# A nanobody at the surface of an oxidase-like protein

The starting design was a nanobody modelled against a pyridoxamine 5'-phosphate oxidase N-terminal domain-containing protein from Coriobacteriia. Every structure here was predicted, and every verdict on binding was computed from those structures, not measured.

Target sequence: MTNTAAYEALEEIVDYLTGIPAWFLATIDESDATQPRVRPFSFAAAEQGKLWFSTSRDKDVYRELAHNPKFELSGWKPGEYWIVVTGQADLADDASASAALRQAGFEHMAGIGEHHDSPDDDRLVYFSVRNGIAHMRDIDGSERTLTF

Starting nanobody: QVQLVESGGGLVQPGGSLRLSCAASGSTSIMGPVGWYRQAPGKQRELVAHILTSGYARYADSVKGRFTISRDNAKNTVYLQMNSLKPEDTAVYYCNERPRIVRGNLFYYSSEYDSWGQGTQVTVSS

Predicted structure:
Amino acid sequence: MTNTAAYEALEEIVDYLTGIPAWFLATIDESDATQPRVRPFSFAAAEQGKLWFSTSRDKDVYRELAHNPKFELSGWKPGEYWIVVTGQADLADDASASAALRQAGFEHMAGIGEHHDSPDDDRLVYFSVRNGIAHMRDIDGSERTLTF
Amino acid sequence: QVQLVESGGGLVQPGGSLRLSCAASGSTSIMGPVGWYRQAPGKQRELVAHILTSGYARYADSVKGRFTISRDNAKNTVYLQMNSLKPEDTAVYYCNERPRIVRGNLFYYSSEYDSWGQGTQVTVSS
Repeated sequence: MTNTAAYEALEEIVDYLTGIPAWFLATIDESDATQPRVRPFSFAAAEQGKLWFSTSRDKDVYRELAHNPKFELSGWKPGEYWIVVTGQADLADDASASAALRQAGFEHMAGIGEHHDSPDDDRLVYFSVRNGIAHMRDIDGSERTLTF
Repeated sequence: QVQLVESGGGLVQPGGSLRLSCAASGSTSIMGPVGWYRQAPGKQRELVAHILTSGYARYADSVKGRFTISRDNAKNTVYLQMNSLKPEDTAVYYCNERPRIVRGNLFYYSSEYDSWGQGTQVTVSS
């Protein structure tokens, strides 16, 4: 993947995901590898060639990703293509989350009514995506694939 | 405050062409992703075309092959080239953006559109 193609993928993905109220991220259950789990997400940002999401140490999704980092998400904007993104969560990358990322995520959570004490609230976890693949599918069956 | 200003509308015969412009006046920031929308009387506003800051474009099915959205980041302007116009394309056309929010190397996009402008009227009639 060229650097330009990766930046274009990140811009499209972040544009799409932040343009809908919620998108749904699926994981594998911590104890039963045959049981999918899914819940809404709403925060997405790009920094230094990486796609970033947020979660909380208190949530099942955090433990599920810590056990198996593979995820798949899906979102749909009426009148637009259907997006699917697969990848692996890098939870250790939280240690590298910038002050800007922490501030943006803190403000986002406050905006959707979730209380945290500060941008550095240790319940907030930011993770990046490794080996990302995005599929954009139109109603007519046509499809594009981007890697990042 | 930044305003997006639509221009280029007019009266044209079926089969004709128009080029609409969406310009950001009073701003030095590059526009984020921009959508062109249209609203016919008694109908809801609908997305016609959308363009990312990279230039990647997406179109409503009703205009694919006839309309082309493009951007010139140096002029901070987005265009909608409308060819093969049909009476069904008659509407007020609006542009809007979800502002790109940048903090150092971090970027994301607002989930909210700015205020809608006055729009530009396109009328396709014999």

Numbering runs sequentially along each chain. The nanobody laid CDR2 along an acidic target helix bearing Glu8, Glu11, Glu12 and Asp15. CDR3 met the same helix, then reached across to the target strand at Ala45 to Glu47 and a second helix around Ala100.

## CDR3 and its neighbours

The first variant, L106G, came out behind the starting design in the prediction. The leucine had rested against target Ala45, Glu47, Ala100 and Leu101. Glycine has no side chain to fill that space, a likely cost, although the new complex could not be placed reliably.

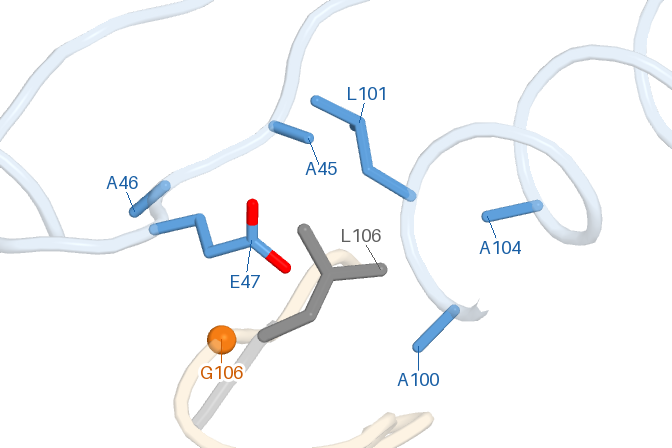
L106G near target Ala45, Glu47, Ala100 and Leu101, with the old side chain gray, the new residue orange and target residues blue. In every panel, a dashed line is a polar contact in that particular model; only those that persist from model to model count as bonds in the text.

Y108H was predicted to weaken binding. The tyrosine had covered target Ala45 and Ala104, and a smaller, more polar ring may suit those methyl groups less well. Where the histidine sat remained uncertain.

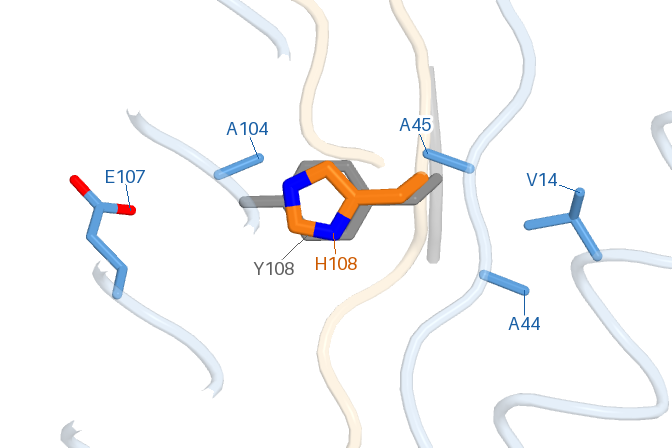
Y108H beside target Ala45 and Ala104.

With S54P and Y109R together, predicted affinity decreased. Binder Ser54 had touched target Glu8, while Tyr109 lay on target Val14 and Asp15. Proline could constrain CDR2 and arginine could spoil the ring's packing, but no dependable pose emerged and neither replacement was isolated.

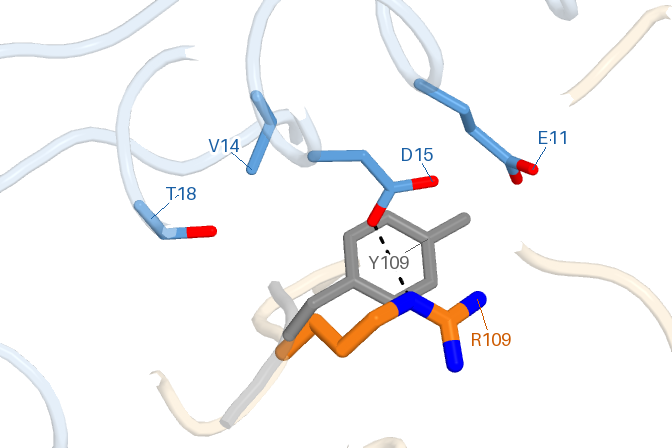
Y109R beside target Val14 and Asp15.

R98Y left the nanobody far less likely to bind, by the model. The arginine had formed a salt bridge with target Asp15 and hydrogen bonds to its backbone and to Thr18. Tyrosine cannot supply that charge, which probably mattered, though its own contacts were unresolved.

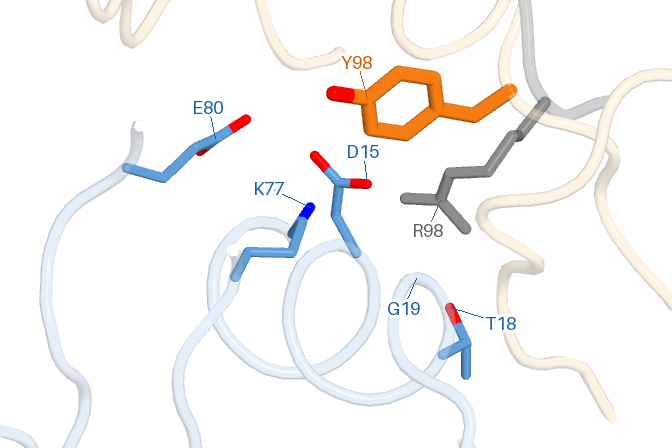
R98Y laid onto the earlier pose, near target Asp15, Thr18 and Lys77.

The combination T53R, L106R and F107P came out behind in the prediction. Binder Thr53 had hydrogen-bonded to target Glu11, Leu106 had provided packing, and Phe107 had paired backbone to backbone with target Ala46. Proline lacks the amide hydrogen often used in such pairing, one possible cause in a variant with no trustworthy pose.

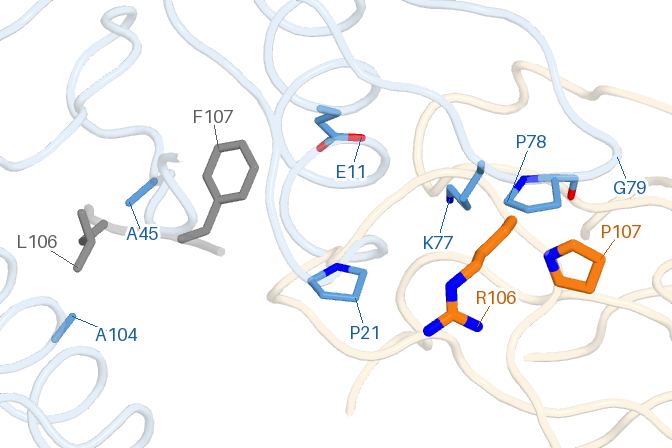
L106R and F107P laid onto the earlier pose, with target Glu11, Ala45, Lys77 and Ala104.

S54R with R103K was predicted to weaken binding. Binder Ser54 had met target Glu8, and Arg103 had formed a salt bridge with target Glu107. Both new side chains were positive, yet acidic neighbours were apparently not enough, and the model settled on no clear arrangement.

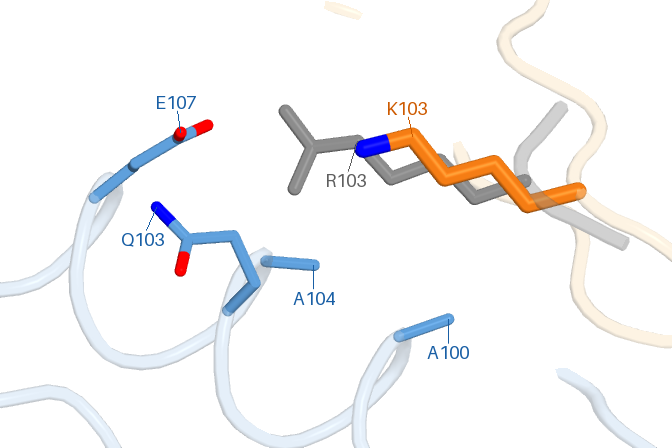
R103K near target Ala104 and Glu107.

Predicted affinity also decreased with P33R and R103Y. Pro33, in CDR1, had leaned on target Asp15. Arginine may have crowded that spot, while tyrosine gave up the charge that paired with target Glu107; the uncertain structure left both possibilities open.

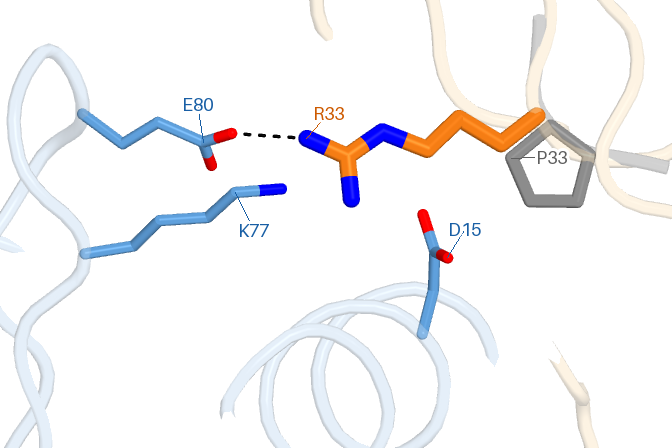
P33R near target Asp15, Lys77 and Glu80.

## Along the acidic helix

R100L made binding less likely, by the model. Binder Arg100 had only grazed target Glu11, and the variant could not be positioned with confidence, so the contacts explained little.

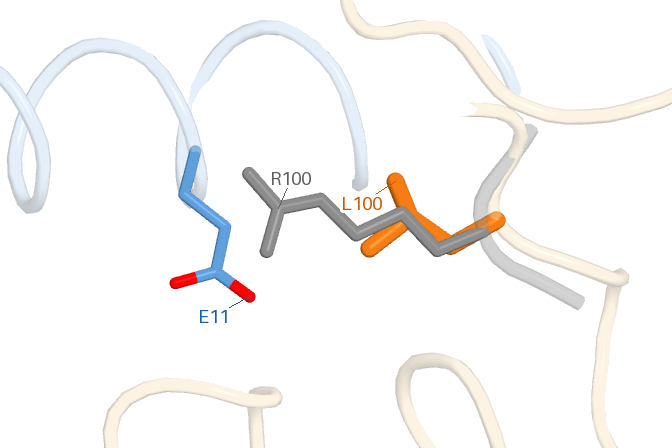
R100L beside target Glu11.

S54G with R100M came out about level in the prediction. Gly54 brushed target Glu8 and Glu11, and Met100 brushed Tyr7 and Glu11. Target Thr18 gained packing from binder Tyr109 but lost a hydrogen bond from Arg98, and binder Leu106 slipped off target Ala45. These shifts may have offset one another. The starting sequence remained the working design.

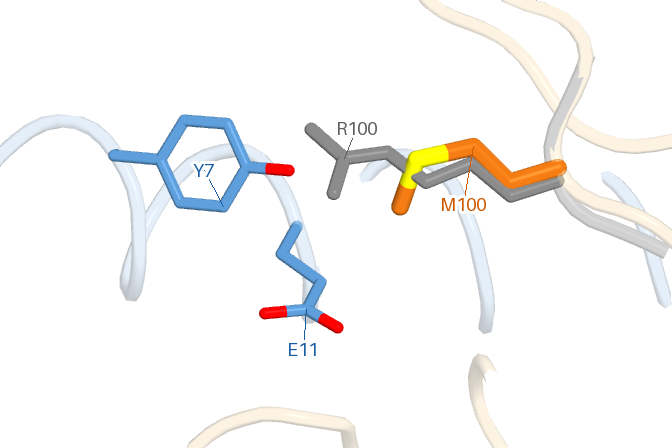
R100M beside target Tyr7 and Glu11.

Y56R was predicted to strengthen binding. The tyrosine had packed against target Glu12 and Arg144, hydrogen-bonding to the latter. Arginine still lay against Arg144, now bringing like charges together, and binder Leu106 lost contact with target Ala45. Those contacts did not explain the gain, although positive charge may have suited the acidic helix nearby. Y56R entered the working design.

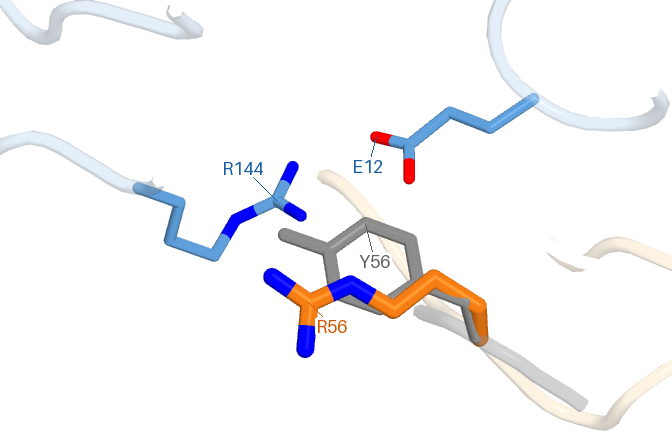
Y56R with target Glu12 and Arg144.

## The CDR3 loop and the interface rim

On that background, T53S, L106R and F107P came out far behind in the prediction. Ser53 kept the hydrogen bonds to target Glu11, but the nanobody sat differently. Arg106 left the leucine's site and merely skimmed target Thr18. Pro107 retained neither the phenylalanine's packing against target Tyr7, Leu10, Glu11 and Ala46 nor its backbone bond, suggesting that the damage lay mainly in CDR3.

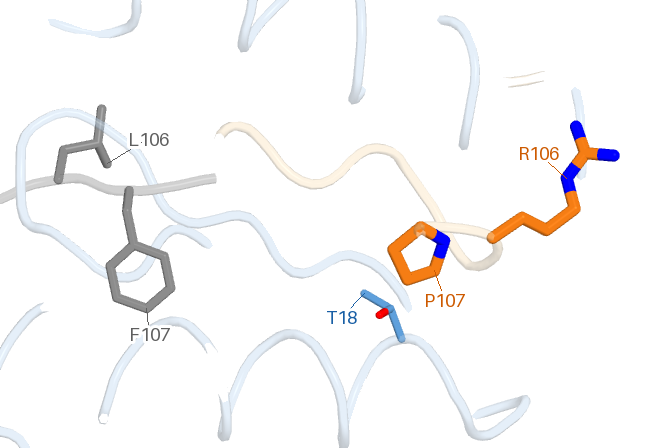
F107P and L106R near target Thr18, with the old binder laid onto the new pose.

With P99S and N105G, predicted affinity increased. Binder position 99 had no lasting target contact before or after, and position 105 stayed at the fringe of target Ala46, Glu47 and Gln48. Both replacements allow more backbone freedom, which perhaps helped CDR3 settle, though the contacts showed no cause. Both were carried forward.

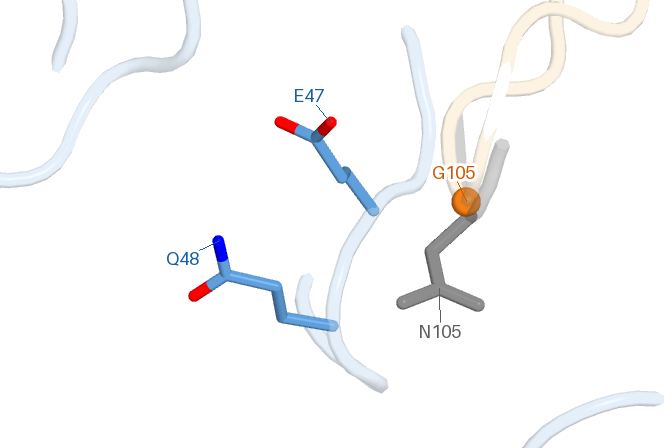
N105G beside target Glu47 and Gln48.

I30S, I101L and R103S were predicted to weaken binding greatly. Position 30 stayed clear of the target, Leu101 gained a faint touch on target Tyr7, and position 103 lost what was by then only a glancing contact with target Ala100. Elsewhere, binder Leu47 and Arg56 lost their packing on target Glu80 and Arg144, while Pro33 and Tyr109 gained some on the acidic helix. An indirect change in seating seemed plausible.

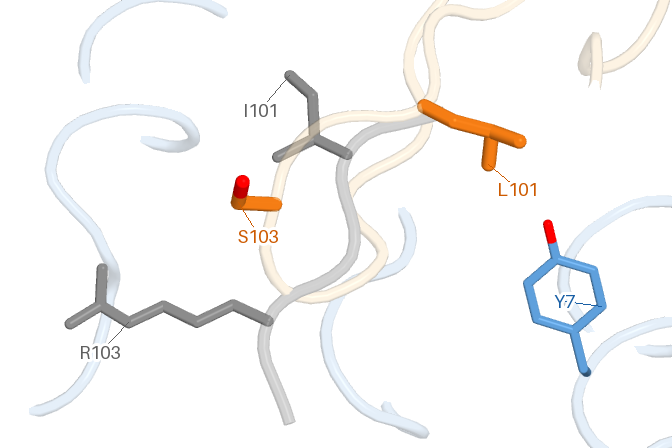
R103S and I101L with target Tyr7, the old binder laid onto the new pose.

P33L with S54T made the nanobody far less likely to bind, by the model. Pro33 had sat against target Asp15, and Ser54 against Glu8, with a backbone hydrogen bond to Glu11. Both replacements added bulk beside the helix, but without a reliable pose, crowding remained a guess.

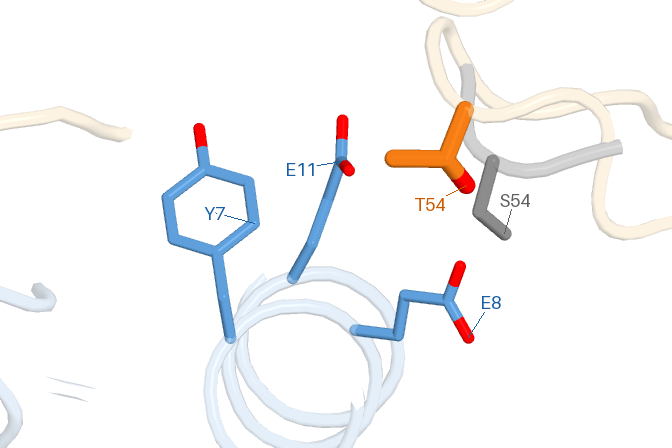
S54T beside target Tyr7, Glu8 and Glu11.

S29F, V102E and R103S came out ahead in the prediction, and all three joined the working design. Positions 29 and 102 made no persistent target contact in either form, and Ser103 brushed target Ala100 as arginine had. Framework Asp61 gained packing against target Gly79, hinting at an indirect effect. R103S had now appeared in both a loss and a gain, so it could not be credited alone.

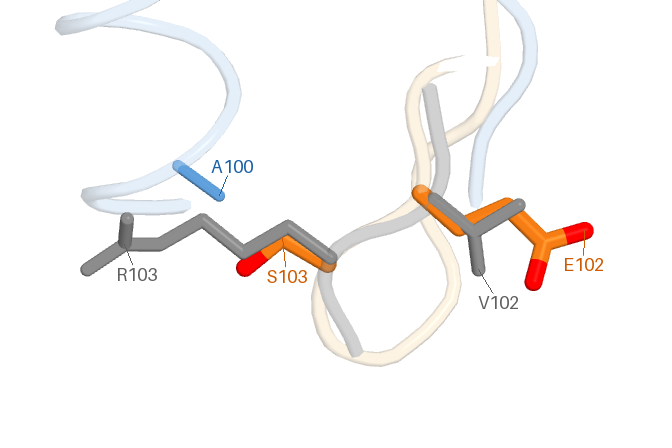
R103S and V102E with target Ala100.

## The aromatic residues of CDR3

Predicted affinity decreased sharply with T53K, Y108V and Y109F. Lys53 kept only the backbone hydrogen bond to target Glu11, and Val108 reached target Ala45 but no longer Ala104. Phe109 still covered target Val14 and Asp15 and added Glu11. Binder Ser54 gained a hydrogen bond to that glutamate, while Leu47 parted from target Glu80. The losses apparently outweighed the gains, with no single replacement identifiable as the cause.

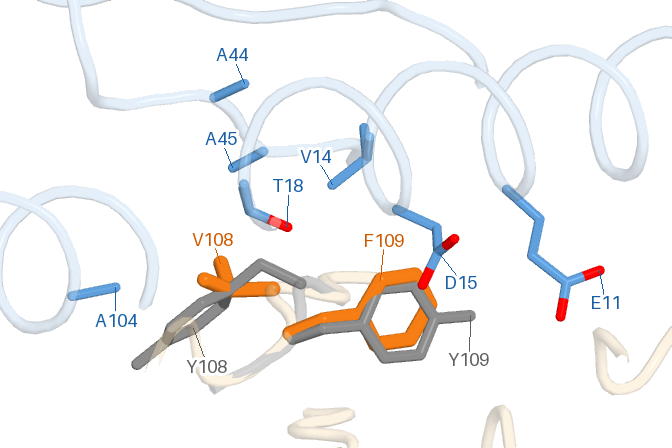
Y109F and Y108V among target Val14, Asp15, Ala45 and Ala104.

Y109L came out far behind the working design in the prediction. The tyrosine had spread over target Val14 and Asp15. Branched leucine offers neither a flat ring nor a hydroxyl, so hydrophobicity alone was probably insufficient, although its placement was too uncertain to confirm this.

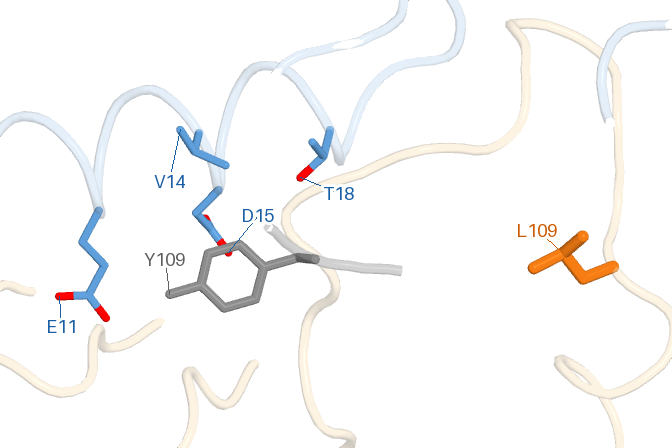
Y109L laid onto the earlier pose, beside target Val14 and Asp15.

## The whole interface

The best design carried S29F, Y56R, P99S, V102E, R103S and N105G. It came out far ahead of the start in the prediction, with a confidently modelled interface.

Final nanobody: QVQLVESGGGLVQPGGSLRLSCAASGSTFIMGPVGWYRQAPGKQRELVAHILTSGRARYADSVKGRFTISRDNAKNTVYLQMNSLKPEDTAVYYCNERSRIESGGLFYYSSEYDSWGQGTQVTVSS

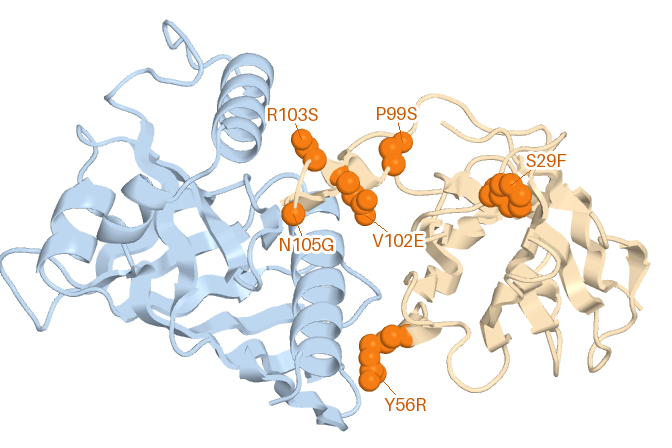
The final complex, with the target pale blue, the binder pale orange and side chains that differ from the start as orange spheres.

The predictions favored positive charge and hydrogen bonding along the target's acidic helix. In the final model, binder Arg98, Arg58 and His50 converged on target Asp15, Thr53 bonded to Glu11, and Arg56 formed a salt bridge with Glu12. Single replacements supported arginine at both 56 and 98. The framework extended the interface, with binder Leu47 on target Glu80, Asp61 on Gly79, and Lys64 paired with Asp138 and Asp140, though these positions were never varied.

In CDR3, the predictions favored a hydrophobic run: leucine at 106, phenylalanine at 107 with its backbone bonded to target Ala46, and tyrosines at 108 and 109. They disfavored shrinking 106, 108 or 109, and placing leucine at 100. On the weaker evidence of combined replacements, they also argued against proline at 107 and added bulk at 33, 53 or 54. Loop positions with little target contact offered room for gains, but changes there could move predicted affinity in either direction.